# Nanobody design against a Haloarcula halobacterial output domain-containing protein

The target, a halobacterial output domain-containing protein from Haloarcula (possibly one domain of it): MHIHSDESDEVDAERRYNRVLSAIYQQTSPMQRPGVTLETVCLTLVAHGSFERTGVKASLQAALDNDDAIAYKDEDGQLRFALLTDDSVDRLVAEYPEVADHDTIREYREDP

The starting nanobody, numbered sequentially rather than by an antibody scheme: EVQLVESGGGLVQAGGSLRLSCVASGITNGLLGMAWYRQPPGNERDWVATIILRRINYADSVKGRFTVSRDNAKNTLYLQMNSLEPEDTATYYCWDGFRRIWGQGTLVTVSS

Modelled complex:
């Protein structure tokens, strides 16, 4: 990632975006369902961090729009956000068959 | 606790090639947000390349000559450096942007 220093808000948004991806990555258990809830991300970045909930949500939405992450509902109906990696896609398809039909998952599996 | 150890640096003549490795120790869930930086003697640390999830970006000065790759099974990040020039002389560092940790660096010297 190129570093540019022209605008403090752009630097903060880029840093927040990377921190959101990092939070999903670090808080995802390898032995349980892939991904984390919005509350888990906010606990790390809002409650114990320096970001605001609205910014965290915006960065999370941007990650979905960029296909860096995917949203799905777990067996309890909770919305979770997983990074698009070989591991998370394999686990999602194995545990949540309806996720395999999601356009983002199909595209990932065709061009991993 | 994760630690990064670079290797593969050395003395090489201009026009030559070198492959750097960055091995992560400890328990990781993949090396998903990584970068290479370099610090020429007496100068500041410069960005070289970034690999975040599936996206790879290079500094203009190395585009077409350097290639980043990752082997998550071996917890290793690679930098293949071809067509080396004396201006590539630097200590090369890997950076884990998700964990915010640096490696110790490996020195590359390119002679005329």
């Amino acid at each position: 990632m190129h570093i540019h220093s022209d605008e403090s808000d752009e630097v903060d948004a880029e840093r927040r975006y990377n921190r959101v991806l990092s939070a999903i990555y670090q808080q995802t258990s390898p032995m349980q369902r892939p991904g984390v809830t919005l509350e888990t991300v906010c606990l790390t970045l809002v409650a114990h961090g320096s970001f605001e909930r609205t910014g965290v949500k915006a960065s999370l939405q941007a990650a979905l729009d960029n296909d860096d992450a995917i949203a799905y509902k777990d067996e309890d109906g909770q919305l979770r956000f997983a990074l698009l990696t070989d591991d998370s896609v394999d686990r999602l398809v194995a545990e949540y068959p309806e996720v395999a039909d999601h356009d983002t998952i199909r595209e990932y599996r065709e061009d991993p | 606790e994760v630690q990064l150890v670079e290797s593969g640096g050395g003395l090489v003549q201009a026009g030559g090639s070198l492959r750097l490795s960055c091995v992560a120790s400890g328990i990781t869930n993949g090396l998903l947000g990584m970068a290479w930086y370099r610090q020429p003697p007496g100068n500041e640390r410069d960005w070289v390349a970034t690999i975040i999830l599936r996206r790879i970006n290079y500094a203009d000065s190395v585009k077409g000559r350097f290639t980043v790759s990752r082997d998550n099974a071996k917890n290793t990040l690679y930098l293949q450096m071809n067509s080396l020039e004396p201006e590539d002389t630097a200590t090369y560092y890997c950076w884990d942007g998700f964990r915010r940790i640096w490696g110790q660096g490996t020195l590359v010297t390119v002679s005329s």

No experiment stands behind these structures or binding outcomes; all are predictions.

## Trial 1: F98L

The binder's Phe98, in CDR3, lay against the target's helical Leu21, Ser22 and Tyr25, its backbone hydrogen-bonded to Ser22 and Gln26. The predicted call on F98L was worse. No reliable pose emerged, suggesting that this parent depended on the ring's bulk.

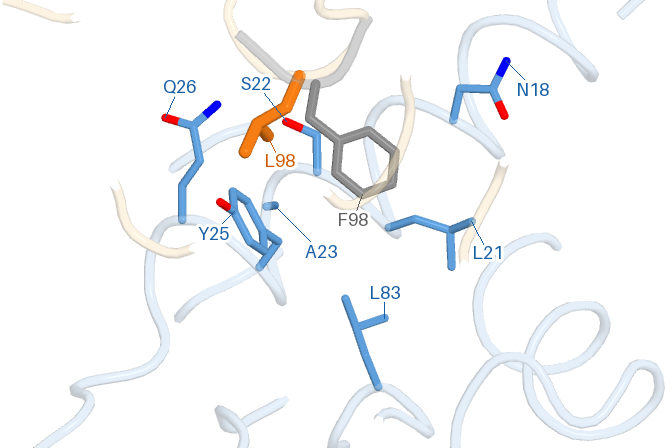
F98L laid onto the parent's pose near Leu21, Ser22 and Tyr25, with the old side chain gray, the new one orange and target residues blue. In every panel, a dashed line is a polar contact in that particular model; only those that persist from model to model count as bonds in the text.

## Trial 2: L32I

Leu32, in CDR1, touched the target's Tyr25 and Thr85. With L32I, predicted affinity stayed flat. Isoleucine kept both partners, so either branching pattern apparently fitted. The parent retained leucine.

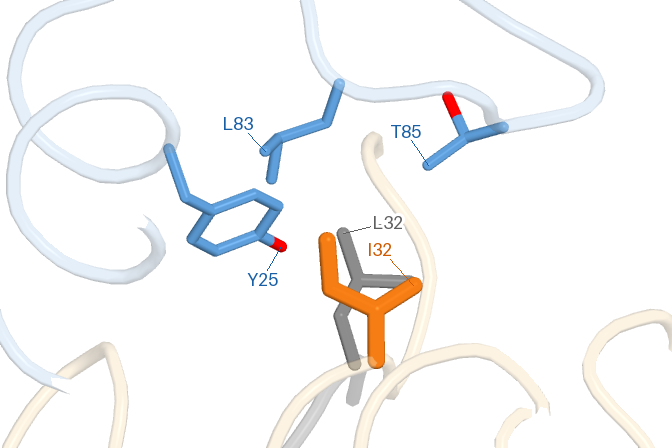
L32I beside target Tyr25, Leu83 and Thr85.

## Trial 3: F98Y

F98Y added a hydroxyl to the ring resting on the target's Leu21, Ser22 and Tyr25. This binder was predicted to hold more loosely than the parent. Its pose was uncertain, but a polar group may have been costly beside the target's nonpolar Leu21.

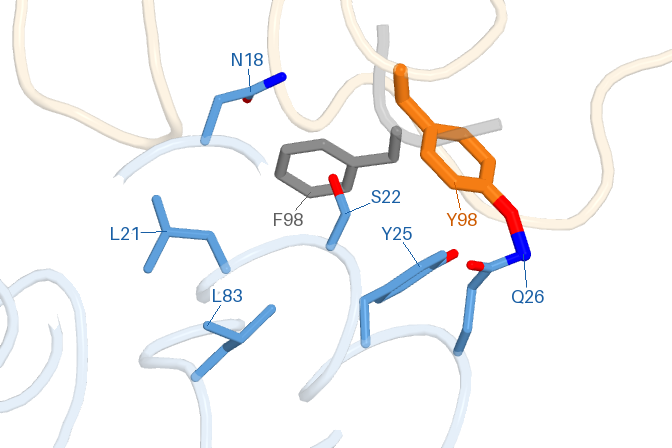
F98Y with target Leu21, Ser22, Tyr25 and Leu83.

## Trial 4: G97L

Gly97, in CDR3, had no consistent contact with the target. The computed call on G97L was better, making it the parent. Leucine settled against the target's Asn18, probably covering helix surface that glycine could not reach. The binder's Arg54 also gained a hydrogen bond to the backbone of target Tyr108, and Arg55 packed against target Asp68.

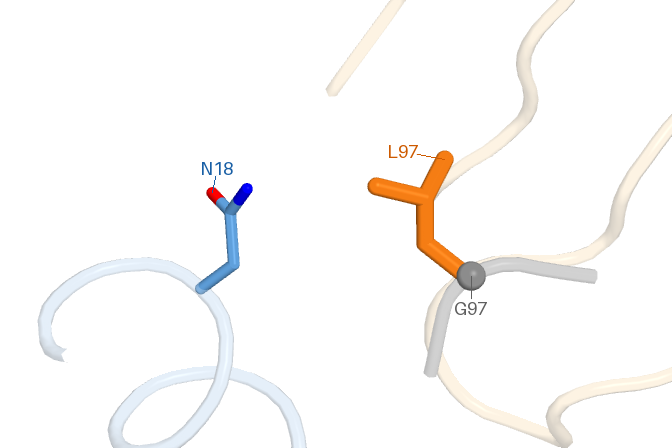
G97L next to target Asn18.

## Trial 5: N29A

Asn29, in CDR1, leaned on the target's Tyr25. Predicted affinity was about level after N29A. Alanine only grazed the tyrosine, suggesting that the original contact contributed little. Asparagine stayed.

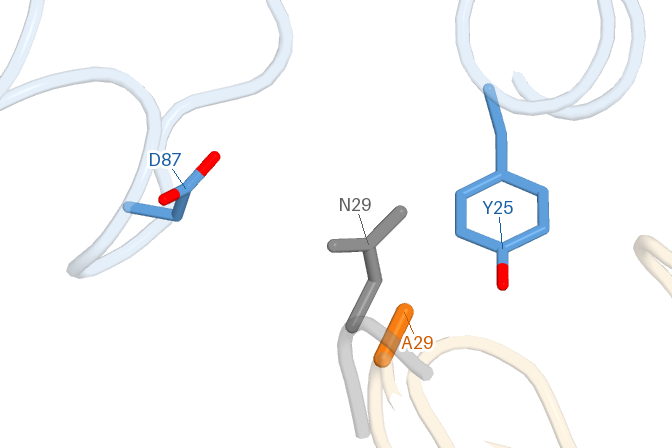
N29A with target Tyr25 and Asp87.

## Trial 6: I52L

Ile52, in CDR2, just brushed the target's Asn18 and Leu21. The I52L binder was predicted to bind more tightly and became the parent. Leucine packed against Leu21; branching farther from the backbone probably gave it better reach to this hydrophobic partner. Binder residues 29 and 30 gained backbone hydrogen bonds to target Tyr25, while Arg55 lost its packing against Asp68.

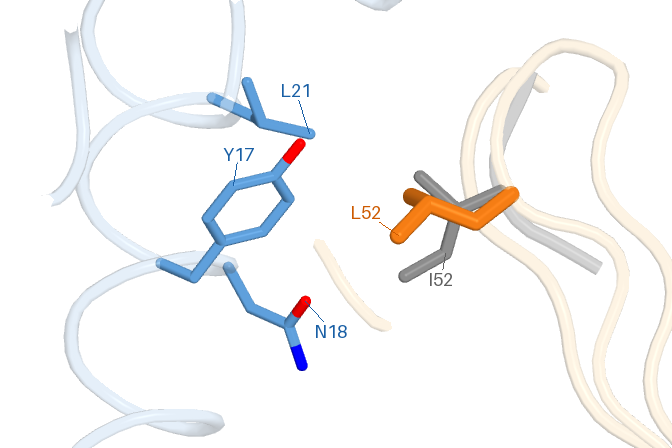
I52L facing target Tyr17, Asn18 and Leu21.

## Trial 7: R54E

Arg54, in CDR2, hydrogen-bonded to the target backbone at Tyr108 and Asp111 and rested against Tyr108 and Pro112. The predicted call on R54E was far worse. The variant could not be placed with confidence. Glutamate cannot replace arginine as a hydrogen-bond donor, and the target's acidic C-terminal stretch probably repelled it.

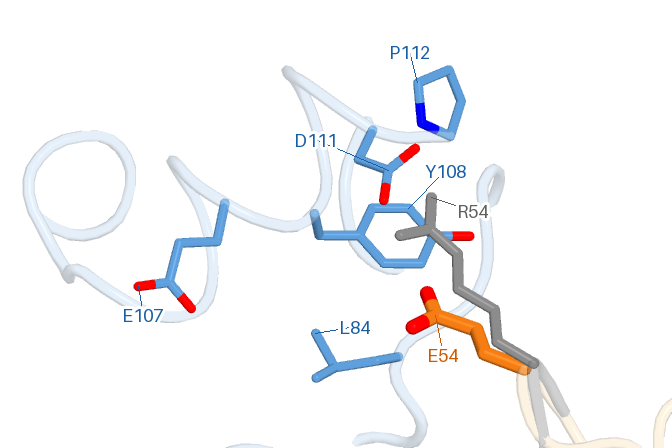
R54E laid onto the parent's pose near target Tyr108, Asp111 and Pro112.

## Trial 8: F98L

F98L was applied to the parent carrying I52L/G97L, where Phe98 still touched the target's Leu21, Ser22 and Tyr25. Predicted affinity went up, and the replacement was kept. Leucine retained Leu21, Tyr25 and the backbone hydrogen bonds to Ser22 and Gln26. The binder's Arg55, Leu97 and Arg100 gained packing against target Asn66, Asn18 and Arg19, respectively, while residues 29 and 30 lost contacts with Tyr25.

This reversed the result of trial 1. The added leucines may have supplied enough support for a smaller residue to seat well, although neither was tested separately with F98L.

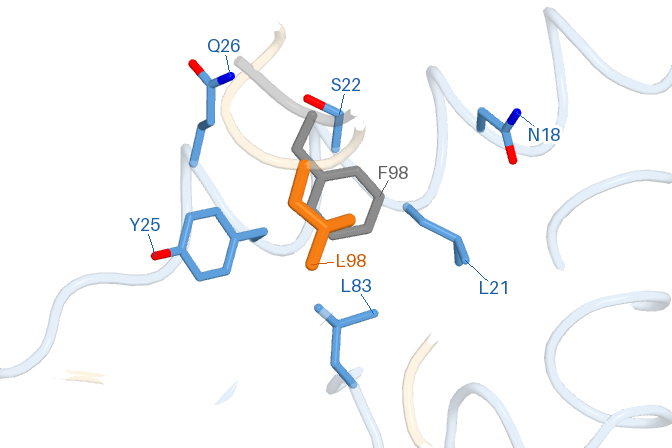
F98L against target Leu21, Ser22, Tyr25 and Gln26.

## Trial 9: R99I

Arg99, in CDR3, both packed against and hydrogen-bonded to the target's Tyr25. With R99I, the binder was expected to bind much more loosely. Isoleucine found no stable partner, and the binder's Leu98 moved from Leu21 to Asn18 as Arg55 and Leu97 lost packing. Arginine's long, polar side chain had probably helped position the loop.

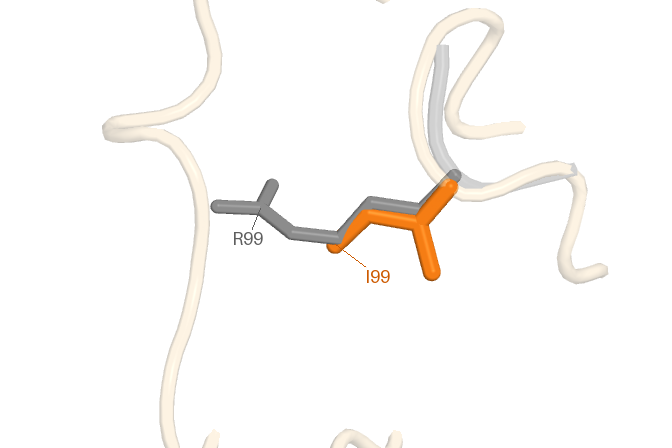
R99I with the parent laid onto the new pose, and no target residue near enough to draw.

## Trial 10: R55K

Arg55, in CDR2, touched the target's Asn66 and formed a salt bridge with Asp68. The computed call on R55K was much worse. Lysine kept the salt bridge and hydrogen-bonded to Asn66's backbone, but no longer packed against that residue. The binder's Leu97 and Arg100 lost contacts, while Asn29 and Leu98 gained some. These shifts did not clearly explain so large a loss; arginine's flat guanidinium may have mattered beyond its charge.

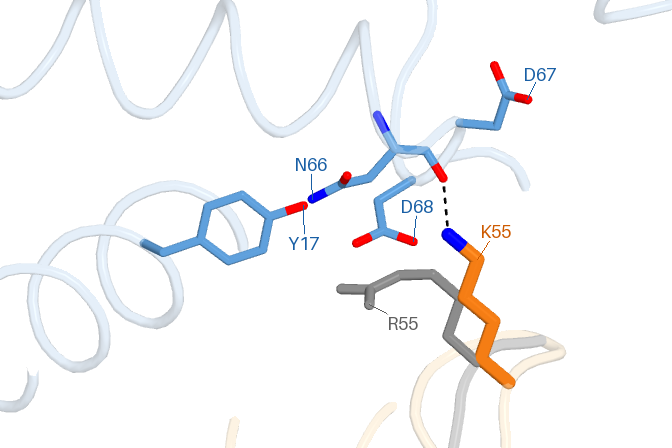
R55K near target Asn66, Asp67 and Asp68.

## Trial 11: N57K

Asn57, in CDR2, made no persistent contact with the target. N57K raised predicted affinity and joined the parent. Lysine made no lasting contact either, so the contacts left the gain unexplained. Longer-range attraction to this acidic target was one possibility.

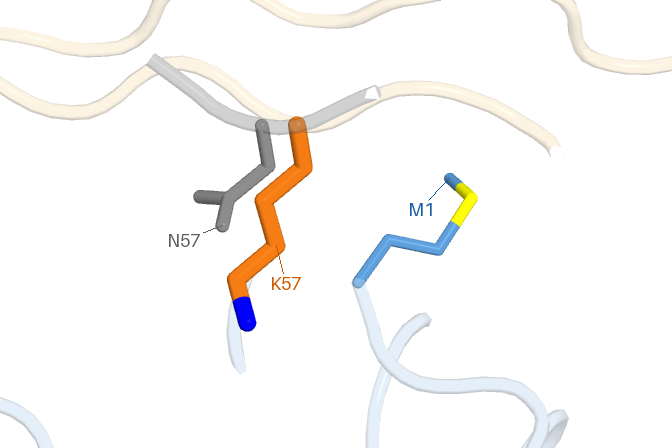
N57K with target Met1.

## Trial 12: R99T

R99T put a small polar residue in place of the arginine that packed against and hydrogen-bonded to target Tyr25. The binder was predicted to hold far more weakly. Threonine did not steadily engage the target, and the binder's Arg55 lost Asn66. Like isoleucine, threonine was probably too short, whatever its polarity.

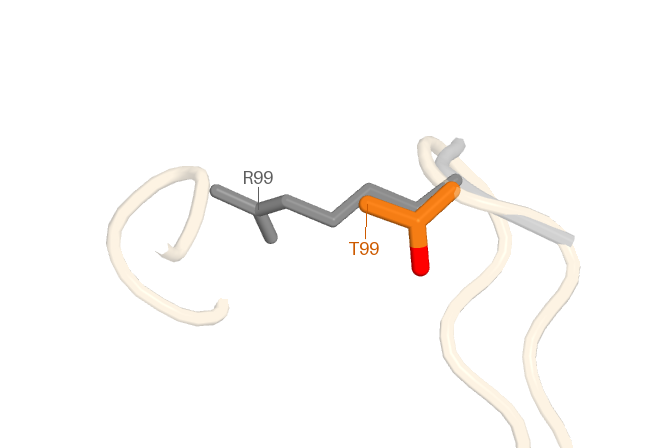
R99T with the parent laid onto the new pose, and no target residue within drawing range.

## Trial 13: L97R

Leu97 rested on the target's Asn18. The predicted call on L97R was far worse. No dependable pose was found. The site may have had room for leucine but not for a longer, charged side chain, despite the target's overall acidity.

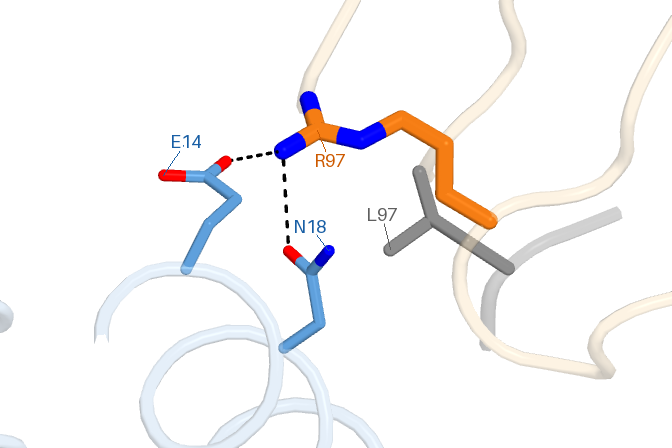
L97R near target Glu14 and Asn18.

## Trial 14: L98F

Leu98 packed against the target's Leu21 and Tyr25, with backbone hydrogen bonds to Ser22 and Gln26. Restoring the ring with L98F lowered predicted affinity. Phenylalanine kept those contacts and added Ser22 and Leu83, but the binder's Arg55 lost Asn66 and Arg100 lost Arg19. Consistent with trial 8, extra local packing seemed to cost fit elsewhere in this background.

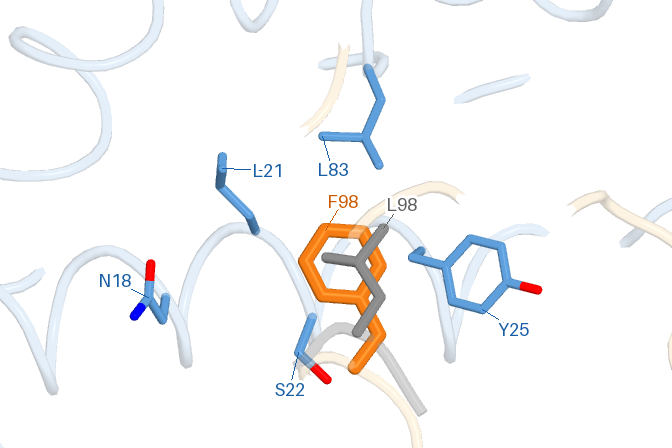
L98F among target Leu21, Ser22, Tyr25 and Leu83.

## Trial 15: L98I

L98I moved the branch point of the leucine lying on target Leu21 and Tyr25. This binder was expected to bind far less tightly. Isoleucine touched only Ser22, and the backbone hydrogen bonds disappeared. The binder's Leu32 and Arg99 lost packing against Thr85 and Tyr25, respectively, though Arg54 gained some against Asp111. Branching next to the backbone probably kept the loop from seating on the helix.

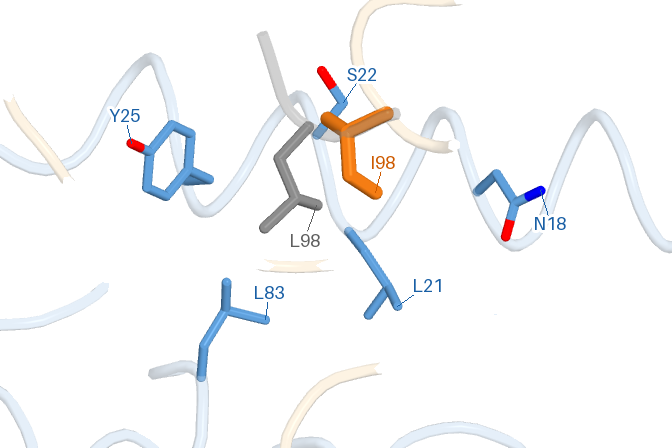
L98I with target Leu21, Ser22 and Tyr25.

## Trial 16: R100Q

Arg100, in CDR3, lay against the target's Arg19 despite their like charges. The computed call on R100Q was worse. Glutamine only skimmed Arg19, Ser22 and Gln26. Arginines can stack, and losing that packing may have outweighed any relief from repulsion.

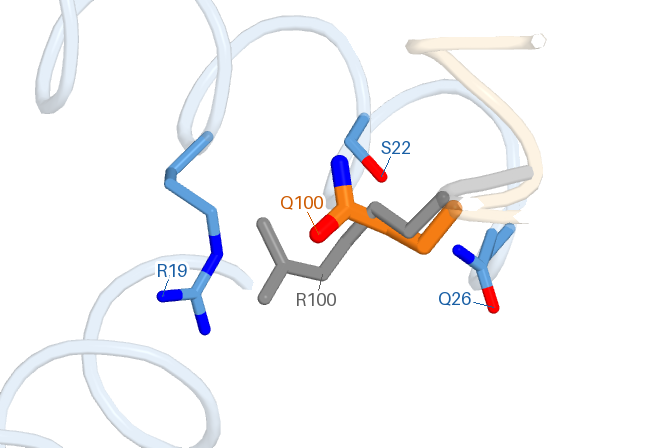
R100Q near target Arg19, Ser22 and Gln26.

## The resulting design and what the predictions favored

The best design carried I52L/N57K/G97L/F98L: EVQLVESGGGLVQAGGSLRLSCVASGITNGLLGMAWYRQPPGNERDWVATILLRRIKYADSVKGRFTVSRDNAKNTLYLQMNSLEPEDTATYYCWDLLRRIWGQGTLVTVSS

It was predicted to bind far better than the starting nanobody, with moderate confidence in the modelled interface.

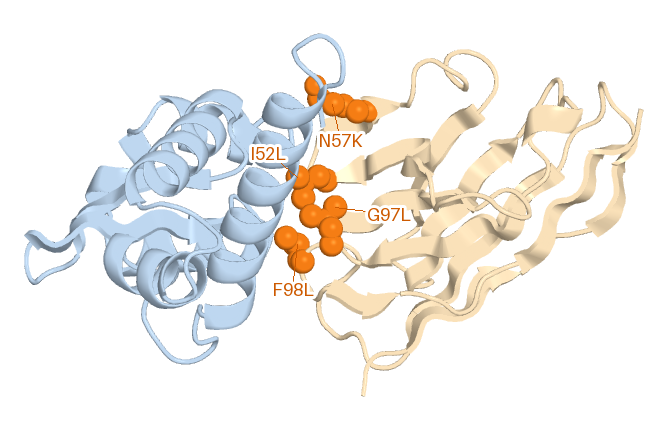
The final complex, with the target pale blue, the binder pale orange and side chains changed from the start as orange spheres.

Along the target helix from Asn18 to Gln26, the predictions favored leucines at binder positions 52, 97 and 98, covering Asn18, Leu21 and Tyr25. Position 98 also supplied backbone hydrogen bonds, and preferred leucine to phenylalanine only in the background containing the other two leucines. Position 32 accepted leucine or isoleucine, and position 29 tolerated alanine.

Around that core, the predictions favored arginines: Arg54 at the target's Tyr108 and Asp111, Arg55 at Asn66 and Asp68, Arg99 at Tyr25, and Arg100 at Arg19. Lysine at 57 helped without a steady contact. Binder Leu53 touched target Asp68 but was never varied.

The predictions argued against glutamate at 54, lysine at 55, arginine at 97, tyrosine or isoleucine at 98, short side chains at 99 and glutamine at 100. Matching charge or hydrophobicity alone was not enough; reach and shape appeared to matter as well.